The target was an SMP-30/gluconolactonase/LRE family protein from Burkholderiales, possibly a single domain of it. Its site was a largely hydrophobic patch of strands and adjoining loops.

Target sequence: LHAMMGGVVTANGLAWSPDGGTAYWADTAAHQVRAFDFDAPSGQLSNARVFYPAASKPEGGAWGSEAPQTPPYGGRPDGAAVDSEGCYWSAQYEGGRLLRLSPTGEVLAEVATPALCPTMPCLGGPDLKTLFITTSRQGRSQAELAQYPGAGCVWAMRVEVAGVQVNVYRT

Starting 67-residue minibinder: MKRIYEAPLSDAAELIAQIEDIILFLPIPQNKDEKKKWPSKDIEGRPVEVTSYLNENGNLVMEVERL

The predicted pose of the binder on its target:
């Protein structure tokens, strides 16, 4: 799979649409999420496109930088999950937020997280409506950790749109 | 009022589904040293406090108190 994507430096946020026809990959360093048409029989990706362009850090955006920005830095796409309406939840690392993106890449919701560095959302639970969110404190300054005492914790919240049960379709 | 929920940590998602669905963020402890008292809000923006920890049996405990 990595050879098929060519030029992707960090491959995070891998997820598929509910019908399996679209694959998403986050290129965290490039500040964007890409989408692809996915052909399940062949396993091939095609028609690569920018699904969500995130703004770079104002000062040339170095990974791990904490410099204050004007306007505030919104983060870079990290982990992701797709829900049953085909919306893509994207963790914005160093942005302190999750985004819920429509199938066309429009921001439908923005959720401020208890840490500056959310890393991975995951939908689970018996109704698939519990959104678990991992967060990182690795490599973060003491000043950031004092401002975000929730950094490094796993968090959960309830959401209205269920995730996708991986082994259920096709019957 | 304070409500207390308890379940094995492996059932955290089931426990969370039983809590009133108005709380925005719930901390999930990963070990016994990770007790957290967290100010949060219900869906109407009213303050609640969530205290989460693992008890001596390794069960997840969530205490939800309206402030």
């Amino acid at each position: 799979l990595h050879a098929m994507m060519g030029g992707v430096v960090t491959a995070n946020g891998l997820a598929w649409s509910p019908d399996g026809g679209t694959a998403y990959w986050a290129d965290t360093a490039a500040h964007q999420v890409r989408a692809f048409d996915f052909d399940a029989p062949s396993g091939q990706l095609s028609n690569a496109r920018v699904f969500y362009p995130a703004a770079s850090k104002p000062e040339g955006g170095a990974w791990g930088s904490e410099a204050p920005q004007t306007p505030p830095y919104g983060g870079r796409p990290d982990g992701a999950a797709v829900d049953s309406e085909g919306c893509y939840w994207s963790a914005q690392y160093e942005g302190g937020r999750l985004l819920r993106l429509s199938p066309t890449g429009e921001v439908l919701a923005e959720v401020a997280t208890p840490a500056l560095c959310p890393t991975m959302p995951c939908l689970g639970g018996p109704d698939l409506k519990t959104l678990f969110i991992t967060t990182s404190r690795q490599g973060r300054s003491q000043a950031e950790l004092a401002q975000y005492p929730g950094a490094g914790c796993v968090w959960a919240m309830r959401v209205e749109v269920a995730g996708v049960q991986v082994n259920v379709y096709r019957t | 009022m304070k409500r207390i929920y308890e379940a094995p940590l492996s059932d955290a998602a089931e426990l969370i589904a039983q809590i009133e669905d108005i709380i925005l963020f719930l901390p999930i402890p990963q070990n016994k040293d990770e007790k957290k008292k967290w100010p949060s809000k219900d869906i109407e923006g009213r303050p609640v406090e969530v205290t989460s920890y693992l008890n001596e049996n390794g069960n997840l405990v969530m205490e939800v108190e309206r402030l």

The binder's first helix lay against target P126, T130, F132 and R158. A binder loop ran along the target strand V154 to M157, and the binder's second strand reached target P114 and W155.

All structures were predicted, and binding outcomes were computed from their interfaces, not measured. Each mutant was made from, and compared with, the best design so far, called the incumbent. Replacements always refer to binder residues.

## Mutant 1: I28Y

In the binder's loop, I28 formed a backbone hydrogen bond with target V154 and rested against V154, W155 and A156. With tyrosine there, the design was a far poorer predicted binder and could not be placed reliably on the target. The larger, more polar ring probably did not fit where the two backbones met.

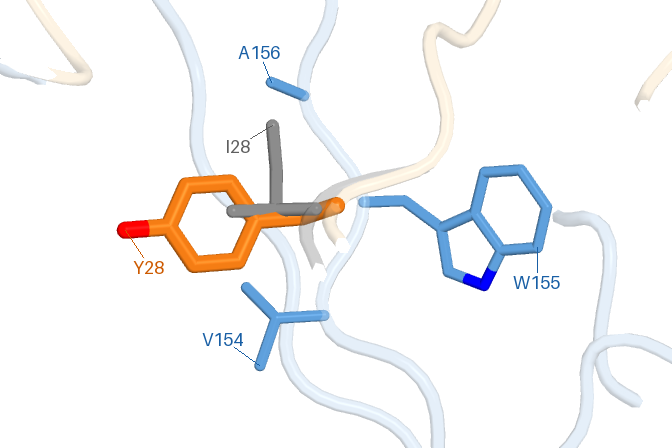
I28Y beside target V154, W155 and A156, with the old side chain gray, the new one orange and target residues blue. Here and below, any dashes link polar atoms that lie close in one sampled model; a bond that most other predictions lack is treated as absent in the text.

## Mutant 2: A13T

A13, in the first helix, touched target F132. Threonine was expected to reduce affinity. It kept F132 and reached target G125, while binder K36 lost target W155. A branched side chain, less suited to helices, may have nudged the binder out of its fit.

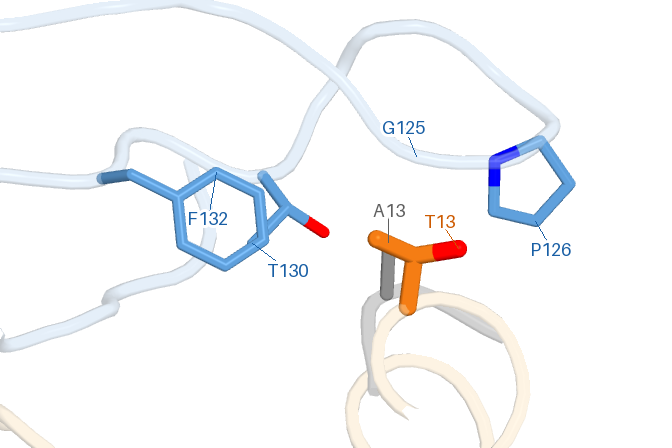
A13T with target G125, P126, T130 and F132.

## Mutant 3: I28P+E34W

Two loop residues changed: I28, paired with target V154, and E34, which only grazed target C153. The result was a much poorer predicted binder with no dependable docking arrangement. Proline lacks the backbone NH used in strand pairing, making it a plausible cause, although the replacements were not separated.

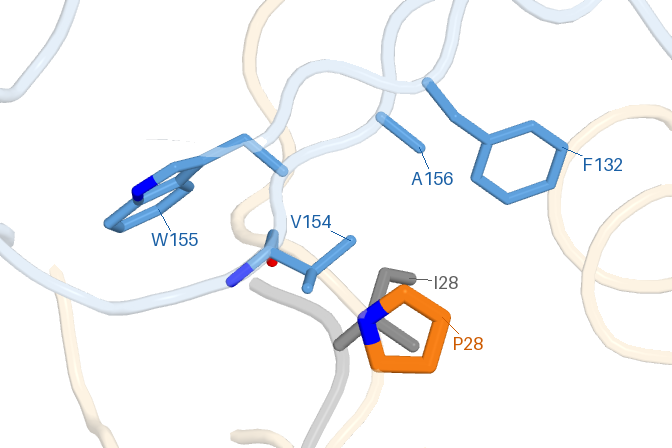
I28P laid onto the earlier design's pose, near target V154, W155 and A156.

## Mutant 4: F25Y+E34R

The loop's F25 nestled among target V111, A112, T113, P114, I133, W155 and M157, while E34 brushed C153. This pair was expected to reduce affinity. Y25 hydrogen-bonded to the target's A112 backbone but packed only against P114 and W155, and R34 found no lasting partner. The hydroxyl may have kept the ring from settling into the hydrophobic pocket.

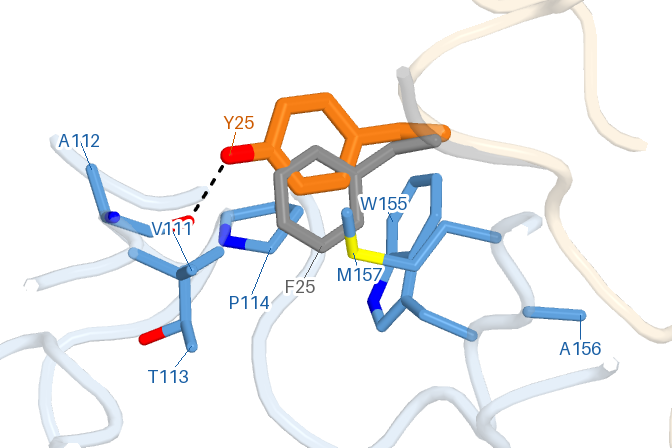
F25Y among target A112, P114, W155 and M157.

## Mutant 5: F25V+K36F

Here the pocket residue F25 changed along with K36, which lay against target C153 and W155 from the second strand. The mutant was a poorer predicted binder. V25 reached only target P114, W155 and M157, and F36 only C153. Valine was probably too short to fill the pocket, though either replacement could have contributed.

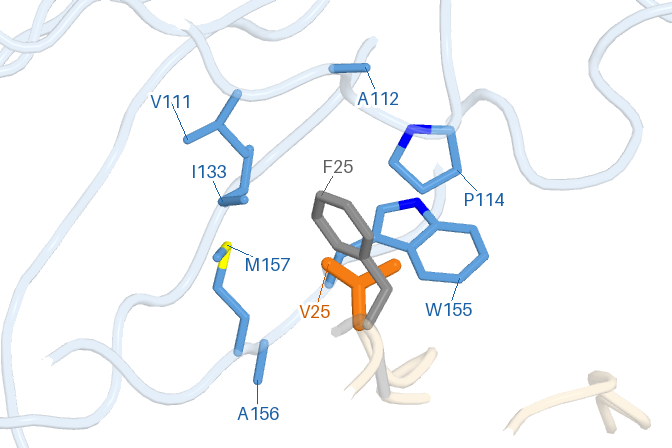
F25V with target V111, P114, I133, W155 and M157.

## Mutant 6: K36R

K36, beside target C153 and W155, was next replaced alone. Arginine made a better predicted binder, which became the incumbent. R36 kept W155, gave up C153 and hydrogen-bonded to the backbone of target P149. Its longer reach and multiple hydrogen-bond donors likely suited that carbonyl. Elsewhere, binder A13 gained target T130 and binder F25 gained target A156, while binder I16 lost target F132.

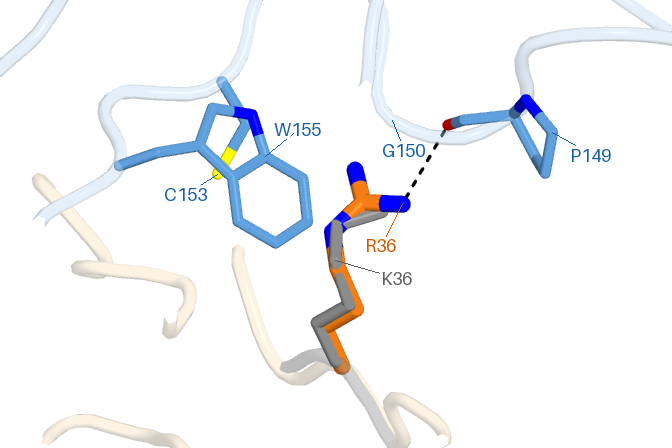
K36R near target P149, G150, C153 and W155.

## Mutant 7: W38E

From the second strand, W38 covered target P114, P149, G150 and W155. Glutamate was expected to reduce affinity. Only the W155 contact survived, suggesting that a small, charged group could not stand in for a broad ring against these prolines.

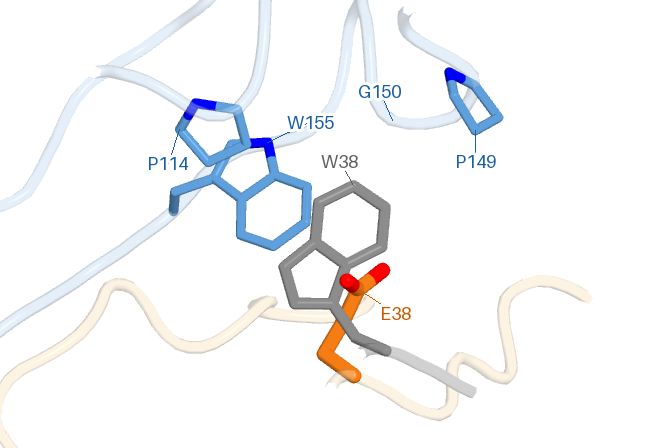
W38E with target P114, P149, G150 and W155.

## Mutant 8: F25H+R36A

F25 filled the target's pocket, and R36 bonded to target P149 while touching W155. Replacing both produced a far poorer predicted binder, for which no reliable placement emerged. A more polar ring and the loss of arginine's hydrogen bond may have loosened two attachment points at once.

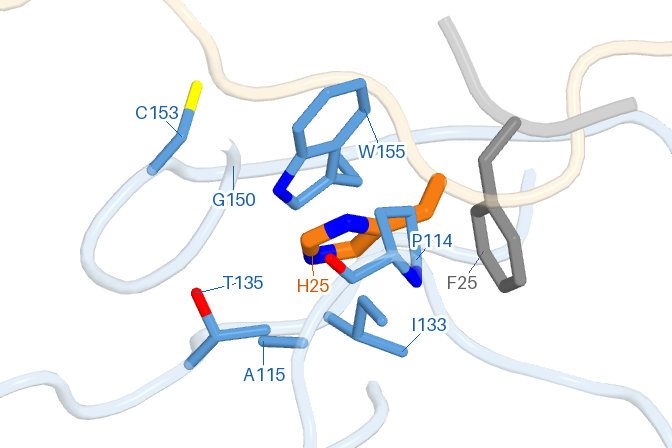
F25H laid onto the earlier design's pose, near target P114, I133 and W155.

## Mutant 9: R3E

R3, in the binder's first strand, had no persistent contact with the target. Reversing its charge was expected to enhance affinity, and R3E joined K36R in the incumbent. E3 stayed out of the interface too, so the contacts did not explain the gain.

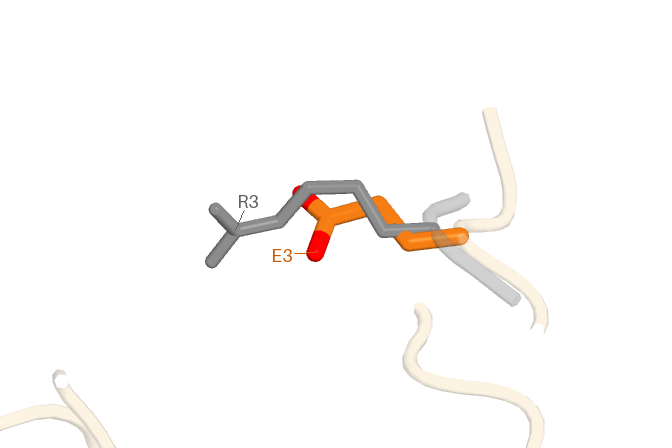
R3E, with no target residue near enough to draw.

## Mutant 10: W38E

In this incumbent, W38 leaned on target P114, G150 and W155. Glutamate again gave a poorer predicted binder. It touched only W155, so lost nonpolar coverage remained the likely reason.

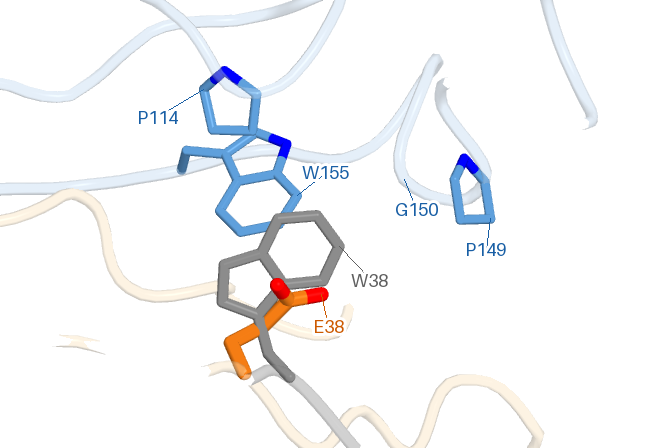
W38E beside target P114, P149, G150 and W155.

## Mutant 11: E14Q+L24Q

Helix residue E14 rested on target P126, while loop residue L24 skimmed A156 and M157. The double glutamine mutant was a better predicted binder, and both replacements were kept. Each retained its predecessor's contacts, while binder R36 lost target W155 and binder W38 lost target G150. These changes offered no clear explanation, and neither replacement could be credited alone.

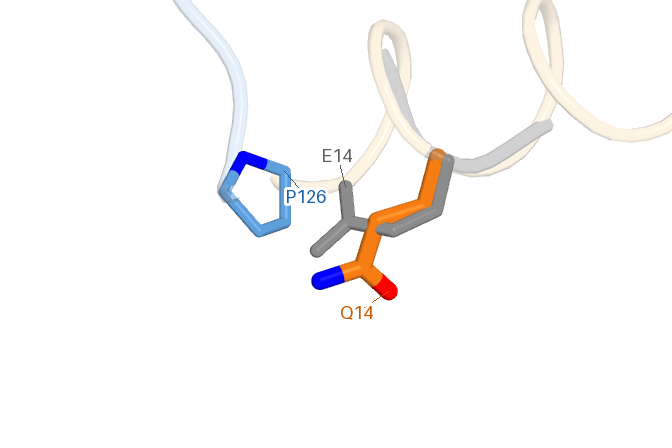
E14Q next to target P126.

## Mutant 12: Q30E+W38E

The loop's Q30 touched target V154, and W38 now contacted P114 and W155. Two glutamates were expected to reduce affinity. E30 held on to V154, but E38 lost P114. Since W38E had been unfavorable alone, it probably accounted for at least part of the decline.

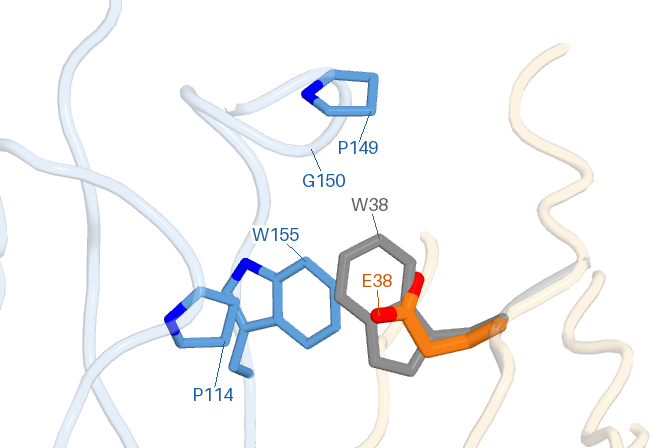
W38E near target P114, P149, G150 and W155.

## Mutant 13: F25H

F25 was surrounded by target V111, T113, P114, I133, W155, A156 and M157. Histidine alone made a far poorer predicted binder, and the binder shifted on the target. H25 hydrogen-bonded to the target's A112 backbone but retained packing only with P114, W155 and M157. The polar bond apparently could not repay the lost hydrophobic burial.

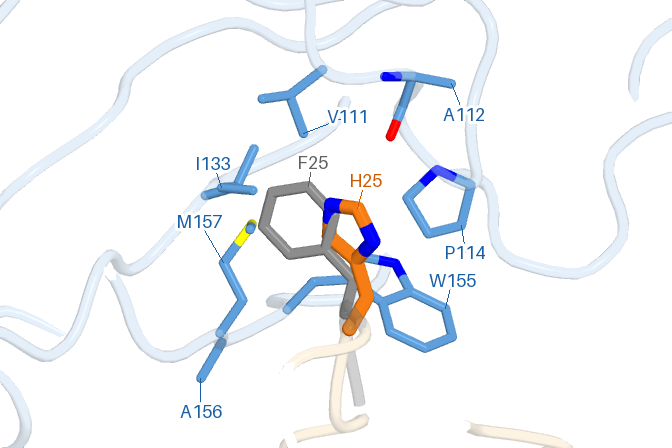
F25H among target V111, A112, P114, I133, W155 and M157.

## Mutant 14: F25Y+L26I

The pocket residue F25 changed together with L26, whose backbone paired with target A156. This combination was expected to reduce affinity sharply. I26 preserved that bond and added packing against A156. Y25 bonded to the target's A112 backbone but lost contacts including V111 and I133, and binder A12 and A17 lost target F132 and R158, respectively. As with histidine, incomplete filling of the pocket seemed likely, though L26I may have added to the cost.

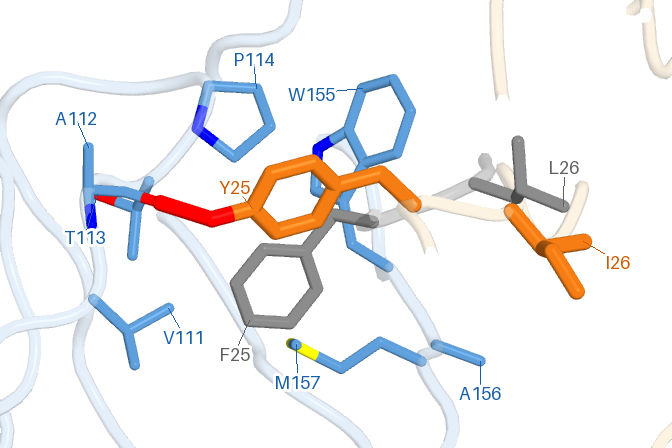
F25Y+L26I with target V111, A112, P114, W155 and A156.

## Mutant 15: I23V+I28V

In the loop, I23 lightly touched target M157 and R158, while I28 lay along V154, W155 and A156. Shortening both left predicted affinity essentially unchanged, and the incumbent stayed. V23 grazed only M157. V28 lost A156 but kept its other contacts, including the backbone bond to V154, suggesting that a compact, branched side chain sufficed there.

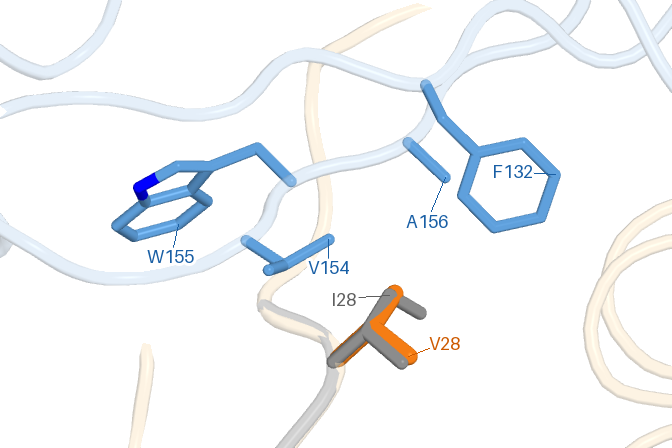
I28V beside target F132, V154, W155 and A156.

## Mutant 16: I23R+Q24H

Both loop positions were peripheral, with I23 brushing target M157 and R158, and Q24 brushing A156 and M157. The replacements were expected to enhance affinity and entered the incumbent together. The light contacts persisted, and R23 also just reached target E160. Attraction between those opposite charges may have helped, but the contact was marginal and the role of H24 was not isolated.

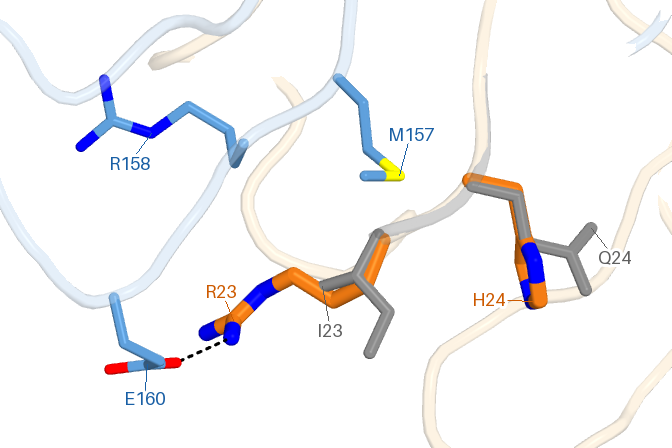
I23R+Q24H near target M157, R158 and E160.

## Mutant 17: A17L+L26F

Helix residue A17 sat against target R158, and L26 shared a backbone hydrogen bond with target A156. Enlarging both yielded a much poorer predicted binder. F26 kept the bond, but L17 touched target P126 instead of R158. Binder A13 lost a backbone hydrogen bond to target T130, and binder I16 lost target A156, hinting that the added bulk disturbed the helix's seating.

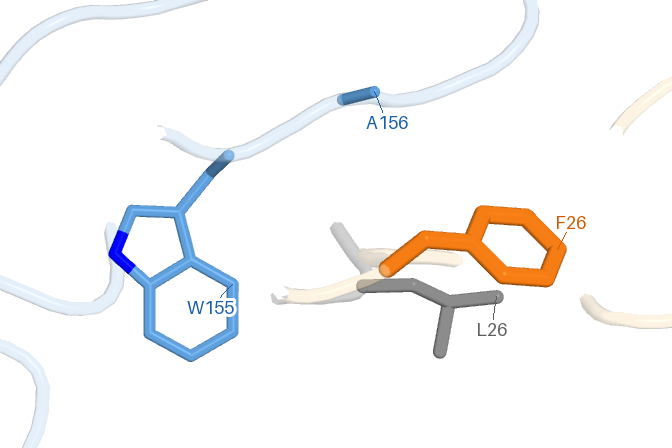
L26F with target W155 and A156.

## Mutant 18: H24N+P27E

H24 skimmed target A156 and M157, while P27, further along the loop, rested on W155. This mutant was expected to reduce affinity greatly. N24 kept the faint contacts and E27 touched target C153 and W155, but the binder's helix lost contacts with target T130 and F132. Proline's rigidity may have helped hold loop and helix in register, although it was not tested separately.

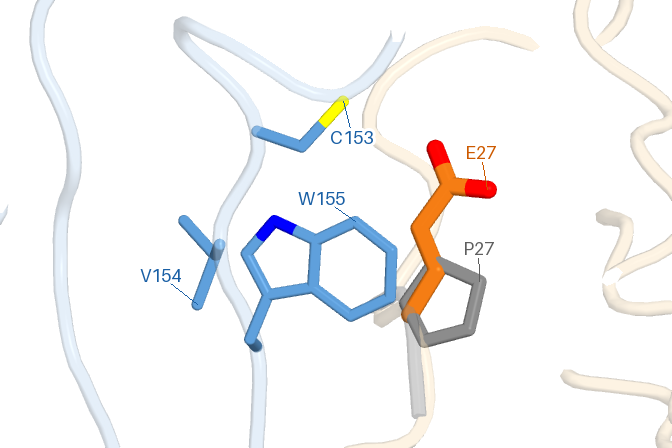
P27E beside target C153, V154 and W155.

## Mutant 19: L26P+R36K

L26 and R36 hydrogen-bonded to the target backbone at A156 and P149, respectively. A far poorer predicted binder resulted from replacing them. It docked differently, and neither new residue kept a stable target contact. Proline's missing NH probably broke the backbone pairing, while lysine reversed an earlier favorable replacement.

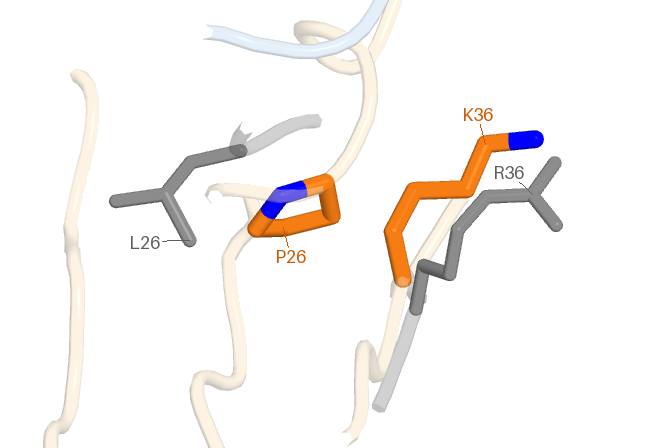
L26P+R36K with the old binder laid onto the new pose and no target residue near enough to draw.

## The resulting design

Mutant 16 was the overall best, carrying R3E+E14Q+I23R+L24H+K36R relative to the start. It was a far better predicted binder than the starting design, and its interface was modelled with confidence.

Final sequence: MKEIYEAPLSDAAQLIAQIEDIRHFLPIPQNKDEKRKWPSKDIEGRPVEVTSYLNENGNLVMEVERL

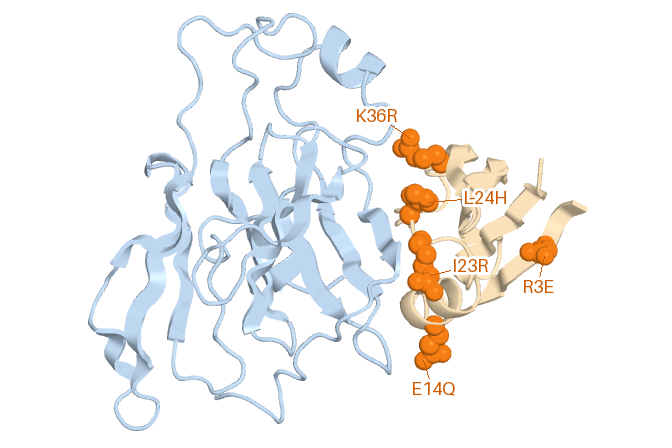
The final complex, with the target pale blue, the binder pale orange and side chains that differ from the start as orange spheres.

## What the predictions favored

At the center of the interface, the predictions favored phenylalanine at binder position 25, filling the pocket lined by target V111, P114, I133, W155 and M157. Beside it, they favored backbone pairing from binder positions 26 and 28 to target A156 and V154, with leucine at 26, proline at 27 and isoleucine or valine at 28.

On one flank, tryptophan at 38 covered target P114 and W155, and arginine at 36 reached the target's P149 backbone. On the other, alanines at 13 and 17 appeared to let the helix sit close to target T130, F132 and R158. Further predicted gains came with polar or charged residues at binder positions 3, 14, 23 and 24, for reasons the contacts left uncertain.

The predictions argued against polar or undersized residues at 25, even those offering a new hydrogen bond, and against tyrosine at 28, glutamate at 38 and threonine at 13. On the evidence of paired replacements only, they also disfavored proline at 26 or 28, glutamate at 27 and extra bulk at 17 or 26.